Researcher: The target is the DNA/RNA-binding protein Alba, from a Candidatus Bathyarchaeota archaeon, possibly just one domain of it. Its sequence is MGSQLDTIKVGKKEVWAYVTACITSFNSGCKELTIRARGDAISKAVDVVNSLERSFLKKIDIKDIKISSDELEDGDKKIWKSAIEIRIAIS

The binder is an antibody Fv, with each chain numbered sequentially, and it starts as VH: QVQLQESGPGLVKPSETLSLTCTVSGGPIDRFSWSWIRQPPGKGLEWIGYILFKEIIQYNPSLKSRVTISVDTAKNQFSLNLNSVTAADTAVYYCARFPFGPPDYIEKNANKHVWGQGTPVTVSS VL: DIVMTQSPLSLPVTPGEPASMSCRSSQSPLLFKGFISLDWYLQKPGQSPQLLIYLASNRASGVSDRFSGSGSGTNFTLKISRVEAEDVGVYYCMQSSVLPHTFGPGTKVDIK

Predicted starting complex, target first:
């Protein structure tokens, strides 16, 4: 599988754009994807997974959910943001 | 009415980097798929990759090791860099906007497909 | 990769007569439940491609009702009910259900 097909980083766009990317990746032969989001995008990441399950032909299994804190740089300062990783697979 | 225009050098030497820019006028780069597609002389169309909503970037696996697509929202442009070119990269390069999404969204935005004019690029010594 | 094939590759036509061309995909180009992510484009001589049909069967805005798309599974058809001189060019099908997005090789429509 191509490396870009393994992780979808959820940002500020509409939920279904990320859903479409996930479906495209699964239809290209990927068996698992990681949905990653930080801060305000965490709720959207959950929405992406739920919307994908409603719209995709194959059943989606949630394999793992991890929460963490990412260290980021804001100018010359370091900040931490909450993060989620949702690992999903088709069965 | 959104318009797309490709720009960049028409001649690139083998092993160098092809750099193209798509300038978008008449609307922002914020929704839809923003894609690069190429057409070698006398041949069909090949999808290179896209940016969805400035944050999701996906590439044709055949080109992934050499290609970078990026967006500059301040200039309302998105760009293609293709490293280590060979004669096989000679083509007309198009930028395009495509709606992506569920059927209702596609129906609502079906008139939002836009292609640039295309820019010919020759890779030659 | 989904391989797209088209037949015929060359289609000579007579104005006023119907024309038909086909597109086959190596896998069904499904993206959302019940919807086929297959488009048809026309590239007129010297021009960029333009959308004719989306989701296998829907005409794009401004496209003549002489054009119709149909198909299911892996077989898709574009029909022109009455060919006009401005219909010359290369017709491409494209799938956007899996990466990479792929185009067929094209059907070149020319006046006899």

Where is the site?

Modeller: It covers a helical face from Trp16 to Ser28, helical residues Glu53 to Ser55, and nearby loop residues including Lys13, Glu14, Phe56 and Leu57. All structures and binding effects here are computer predictions, not laboratory measurements. Each mutant is compared with the template, the best design so far. The first template is the starting antibody, which has no reliable modelled pose.

Researcher: Is heavy Phe98Ile, in CDR-H3, a tighter or a looser binder?

Modeller: Far tighter, as predicted, and it becomes the template. A credible pose emerges, yet Ile98 makes no lasting contact with Alba. The benefit may be indirect, with the smaller, branched side chain letting the loop settle.

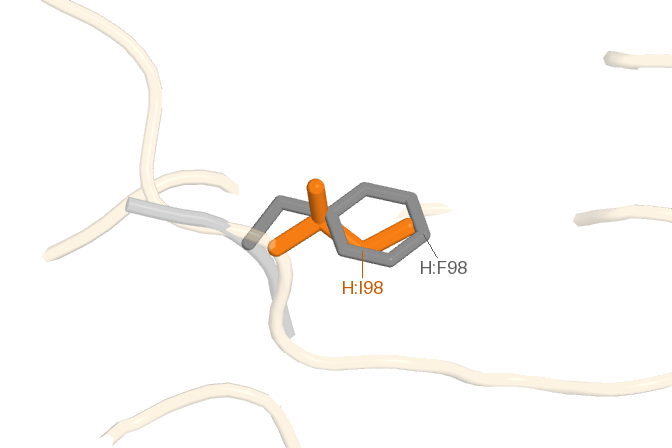
Heavy Phe98Ile, with the old binder overlaid on the new pose, the old side chain gray and the new orange; target residues, blue in these close-ups, are too distant to appear. Throughout, dashed lines are the polar contacts of just the one model drawn; only those that persist from model to model count as bonds in the text.

Researcher: Does light Lys33Tyr, in CDR-L1, help or hurt?

Modeller: It hurts badly in the prediction, so lysine stays. Lys33 hydrogen-bonds to the backbone of Alba's Glu53, pairs backbone to backbone with Ser55, and lies against Phe56 and Leu57. With tyrosine, no dependable pose remains. A stiff ring probably cannot fit where the long, flexible lysine does.

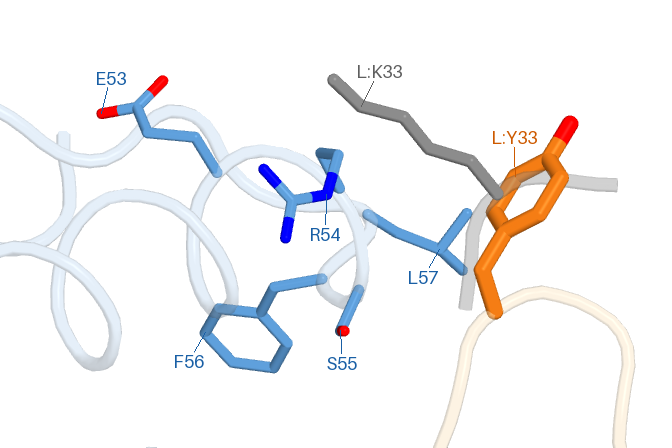
Light Lys33Tyr beside target residues Glu53 to Leu57.

Researcher: Does heavy Phe53Gly, in CDR-H2, compromise binding?

Modeller: No, it is a predicted improvement and the new template. Phe53 rests on Alba's Ala17, whereas glycine only grazes Lys13. Heavy Ile56 takes over at Ala17, though light Lys33 loses touch with Leu57. Removing the ring seems to let a better-suited neighbour reach the helix.

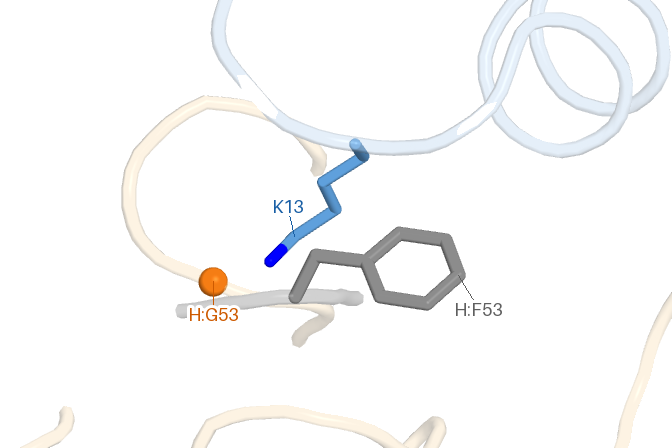
Heavy Phe53Gly near target Lys13, with the old binder overlaid on the new pose.

Researcher: Is light Leu30Val, in CDR-L1, tighter or looser?

Modeller: Tighter in the model, and it is carried forward. Like leucine, valine touches Alba's Leu57 and hydrogen-bonds through its backbone to Asn27. Light Lys33 now packs against Ser55 and Leu57, while light Leu31 leaves Asn27. The shorter side chain may seat the loop more snugly.

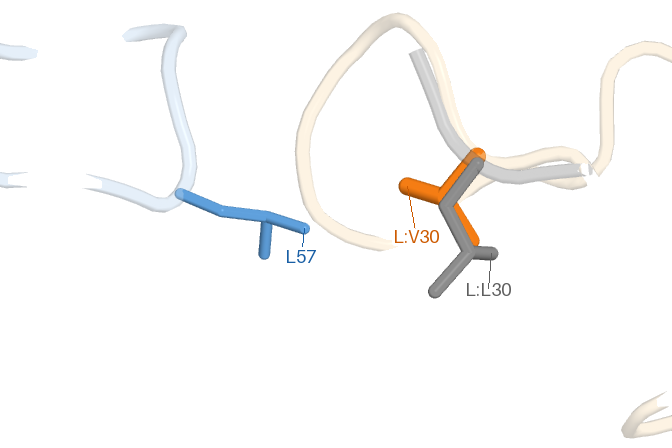
Light Leu30Val beside target Leu57.

Researcher: Does heavy Tyr105Phe, in CDR-H3, help or hurt?

Modeller: It is predicted to hurt, so the template keeps tyrosine. Either ring lies against Alba's Trp16. Heavy Arg31 gains a salt bridge to Glu14, and light Lys33 stops packing on Ser55. These mixed changes do not clearly explain the decline.

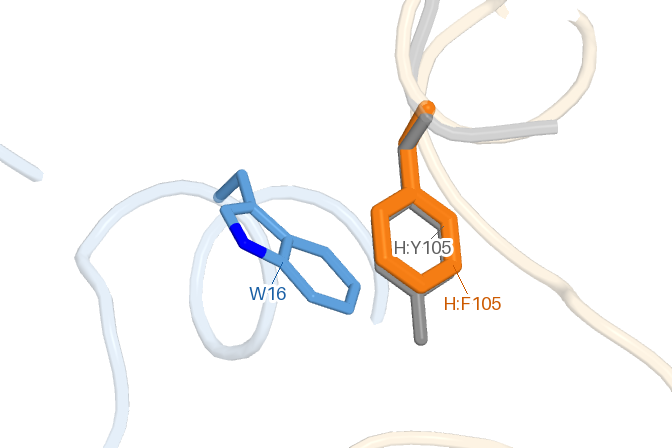
Heavy Tyr105Phe beside target Trp16.

Researcher: Does heavy Gly101Ser, also in CDR-H3, compromise binding?

Modeller: Yes, severely, according to the model, and glycine stays. Gly101 just brushes Alba's Trp16 and Thr20, but with serine the pose becomes unreliable. There may be no room for a side chain, or the loop may need a bend that only glycine makes easily.

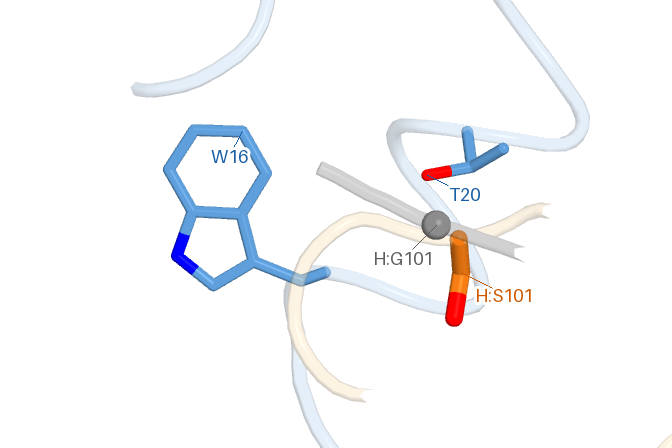
Heavy Gly101Ser near target Trp16 and Thr20.

Researcher: Is heavy Ser33Tyr, in CDR-H1, tighter or looser?

Modeller: Predicted tighter, and it joins the template. Serine has no consistent contact, while tyrosine reaches Alba's Trp16, whose broad indole suits an aromatic partner. The salt bridge from heavy Arg31 to Glu14 also forms. Since the weaker Phe105 mutant has that bridge too, the new packing is the likelier cause.

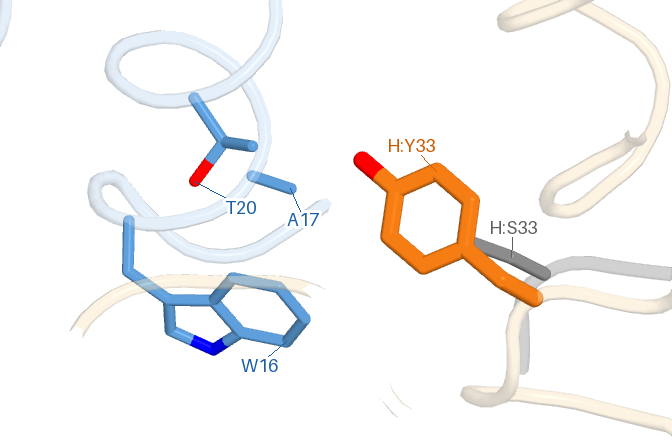
Heavy Ser33Tyr near target Trp16, Ala17 and Thr20.

Researcher: Does light Ser97Tyr, in CDR-L3, help or hurt?

Modeller: It hurts predicted binding a great deal, so serine remains. Tyrosine keeps the backbone hydrogen bond to Alba's Asn27 and adds packing there, but light Val30 loses its own bond to Asn27. The ring apparently crowds a polar spot shared by two loops.

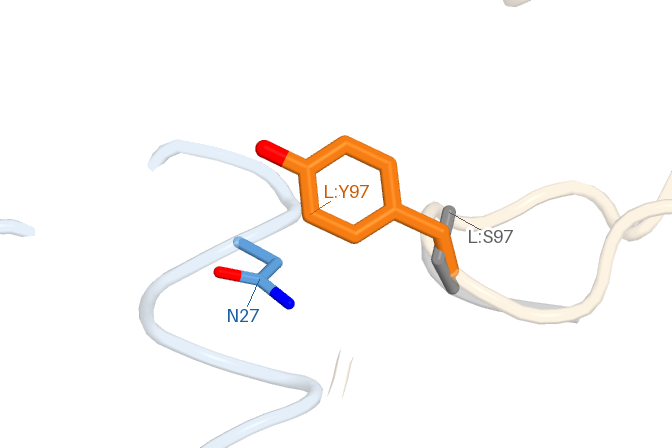
Light Ser97Tyr beside target Asn27.

Researcher: Does light Lys33Asp compromise binding?

Modeller: Yes, the predicted loss is large, and the template is unchanged. Lysine pairs with the backbone of Alba's Ser55 and packs against Phe56 and Leu57, while aspartate yields no trustworthy pose. A short, negative side chain is a poor substitute on that hydrophobic patch. With tyrosine also failing, lysine's length and flexibility probably matter, and perhaps its charge.

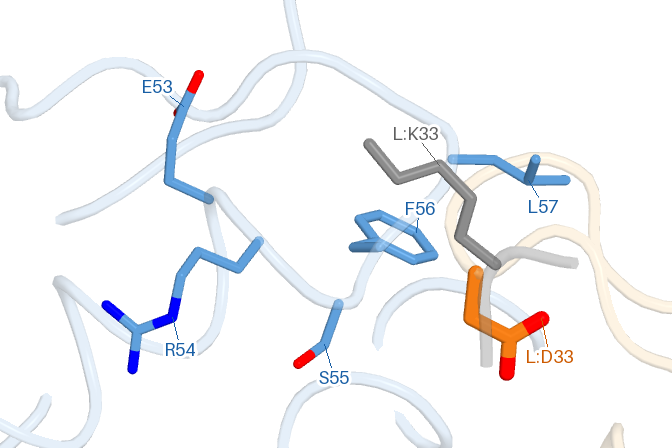
Light Lys33Asp, overlaid on the template's pose, beside target residues Glu53 to Leu57.

Researcher: Is light Leu99Ile, in CDR-L3, tighter or looser?

Modeller: Neither; predicted affinity is about level, so leucine stays. Both isomers sit against Alba's Thr24 and Ser28 and make a backbone hydrogen bond to Ser28. Heavy Ile56 picks up Ala21, with no evident benefit.

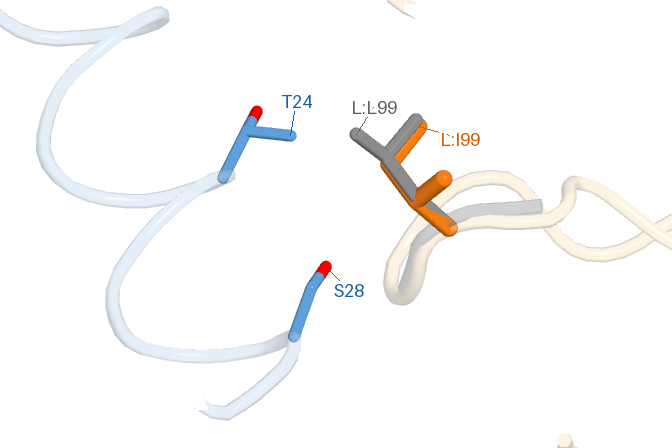
Light Leu99Ile beside target Thr24 and Ser28.

Researcher: Does heavy Ile56Val, in CDR-H2, help or hurt?

Modeller: It hurts in the model, and isoleucine is retained. Ile56 nestles against Alba's Lys13, Ala17 and Tyr18, whereas valine holds none of them steadily. One carbon shorter, it seems unable to reach this largely nonpolar patch.

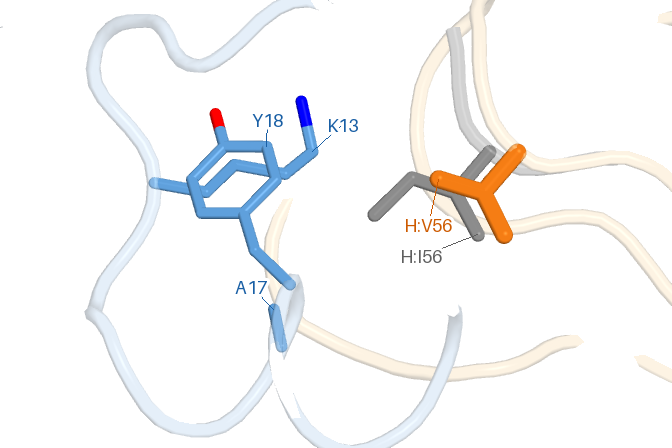
Heavy Ile56Val near target Lys13, Ala17 and Tyr18.

Researcher: Does light Leu99Phe compromise binding?

Modeller: Yes, predicted binding weakens, so leucine stays. The backbone bond to Alba's Ser28 survives, but the packing on Thr24 and Ser28 goes, and a new contact from heavy Ile56 to Ala21 does not make up for it. This spot appears to suit a branched aliphatic group better than a flat ring.

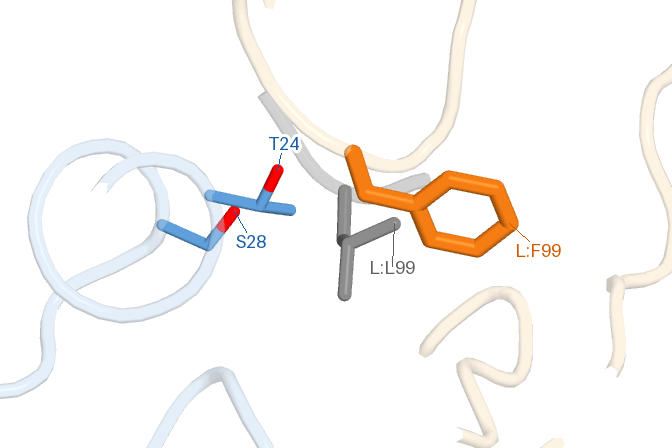
Light Leu99Phe beside target Thr24 and Ser28.

Researcher: Is heavy Lys54Gly, in CDR-H2, tighter or looser?

Modeller: Neither; it roughly matches the template in the prediction and is not adopted. Lys54 only skims Alba's Lys13, and glycine has no persistent contact, so there seems little to lose. Heavy Ile56 gains Ala21 and heavy Tyr59 gains Met1, without a net advantage.

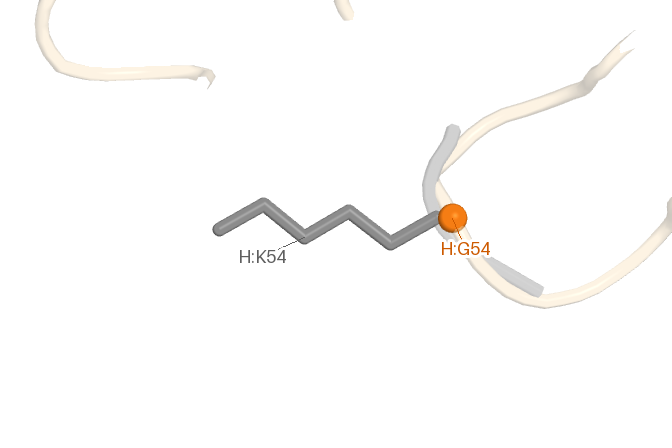
Heavy Lys54Gly, with no target residue near enough to be drawn.

Researcher: Does heavy Gly53Asp help or hurt?

Modeller: Neither, as modelled, and glycine remains. Aspartate packs against Alba's Lys13, which glycine hardly reaches, but forms no salt bridge despite the opposite charges. This suggests that the earlier gain here comes from losing phenylalanine's bulk, with no special need for glycine.

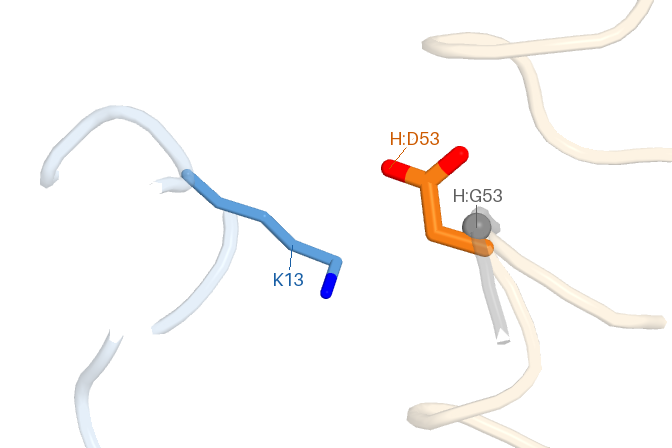
Heavy Gly53Asp beside target Lys13.

Researcher: Does heavy Tyr105Leu compromise binding?

Modeller: No, its predicted binding is about equal, and tyrosine stays. Leucine also lies against Alba's Trp16, so neither a ring nor a hydroxyl looks essential. Why phenylalanine fares worse is unclear, though that mutation is on an earlier template, without heavy Tyr33.

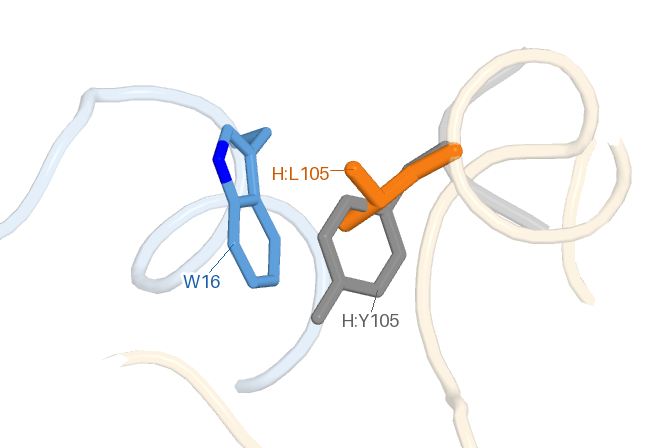
Heavy Tyr105Leu beside target Trp16.

Researcher: Which design is best overall?

Modeller: The one combining heavy Ser33Tyr, Phe53Gly and Phe98Ile with light Leu30Val. It has a confidently modelled interface and is predicted to bind far better than the starting antibody. Its sequence is VH: QVQLQESGPGLVKPSETLSLTCTVSGGPIDRFYWSWIRQPPGKGLEWIGYILGKEIIQYNPSLKSRVTISVDTAKNQFSLNLNSVTAADTAVYYCARIPFGPPDYIEKNANKHVWGQGTPVTVSS VL: DIVMTQSPLSLPVTPGEPASMSCRSSQSPVLFKGFISLDWYLQKPGQSPQLLIYLASNRASGVSDRFSGSGSGTNFTLKISRVEAEDVGVYYCMQSSVLPHTFGPGTKVDIK

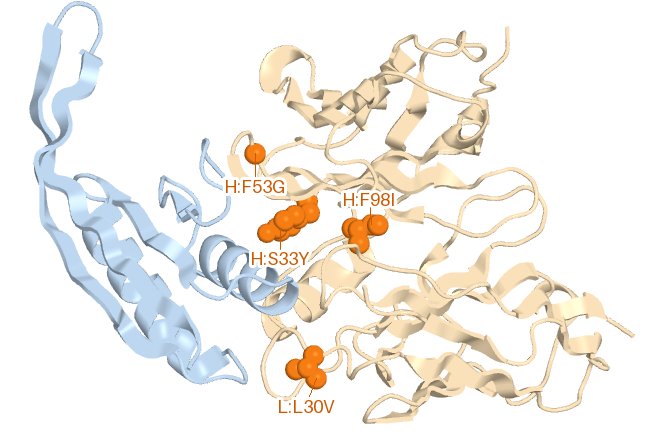
The whole final complex, with the target pale blue, the binder pale orange and side chains that differ from the start as orange spheres.

Researcher: What does this target want from a binder?

Modeller: The predictions favor aromatic and nonpolar cover along the helical face. Heavy Tyr33, Pro102 and Tyr105 meet Alba's Trp16, with leucine also acceptable at 105. Heavy Phe100 covers Thr20, and heavy Ile56 needs its full reach to Lys13, Ala17 and Tyr18. Heavy Arg31 and Glu55 add salt bridges to Alba's Glu14 and Lys13.

In the light chain, Leu31 and Phe32 cover Alba's Ile23, with Phe32 extending to Val19, Thr20 and Ser55. The models favor compact Val30 and small Ser97, whose backbones bond to Asn27, leucine or isoleucine at 99 against Thr24 and Ser28, and the long lysine at 33 along Ser55 to Leu57.

They also favor isoleucine at heavy 98, glycine at heavy 101 and a small residue at heavy 53, though these need little direct contact. They disfavor phenylalanine at heavy 53, 98 and 105, serine at heavy 101, a shorter side chain at heavy 56, aspartate at light 33, and aromatic rings at light 33, 97 and 99.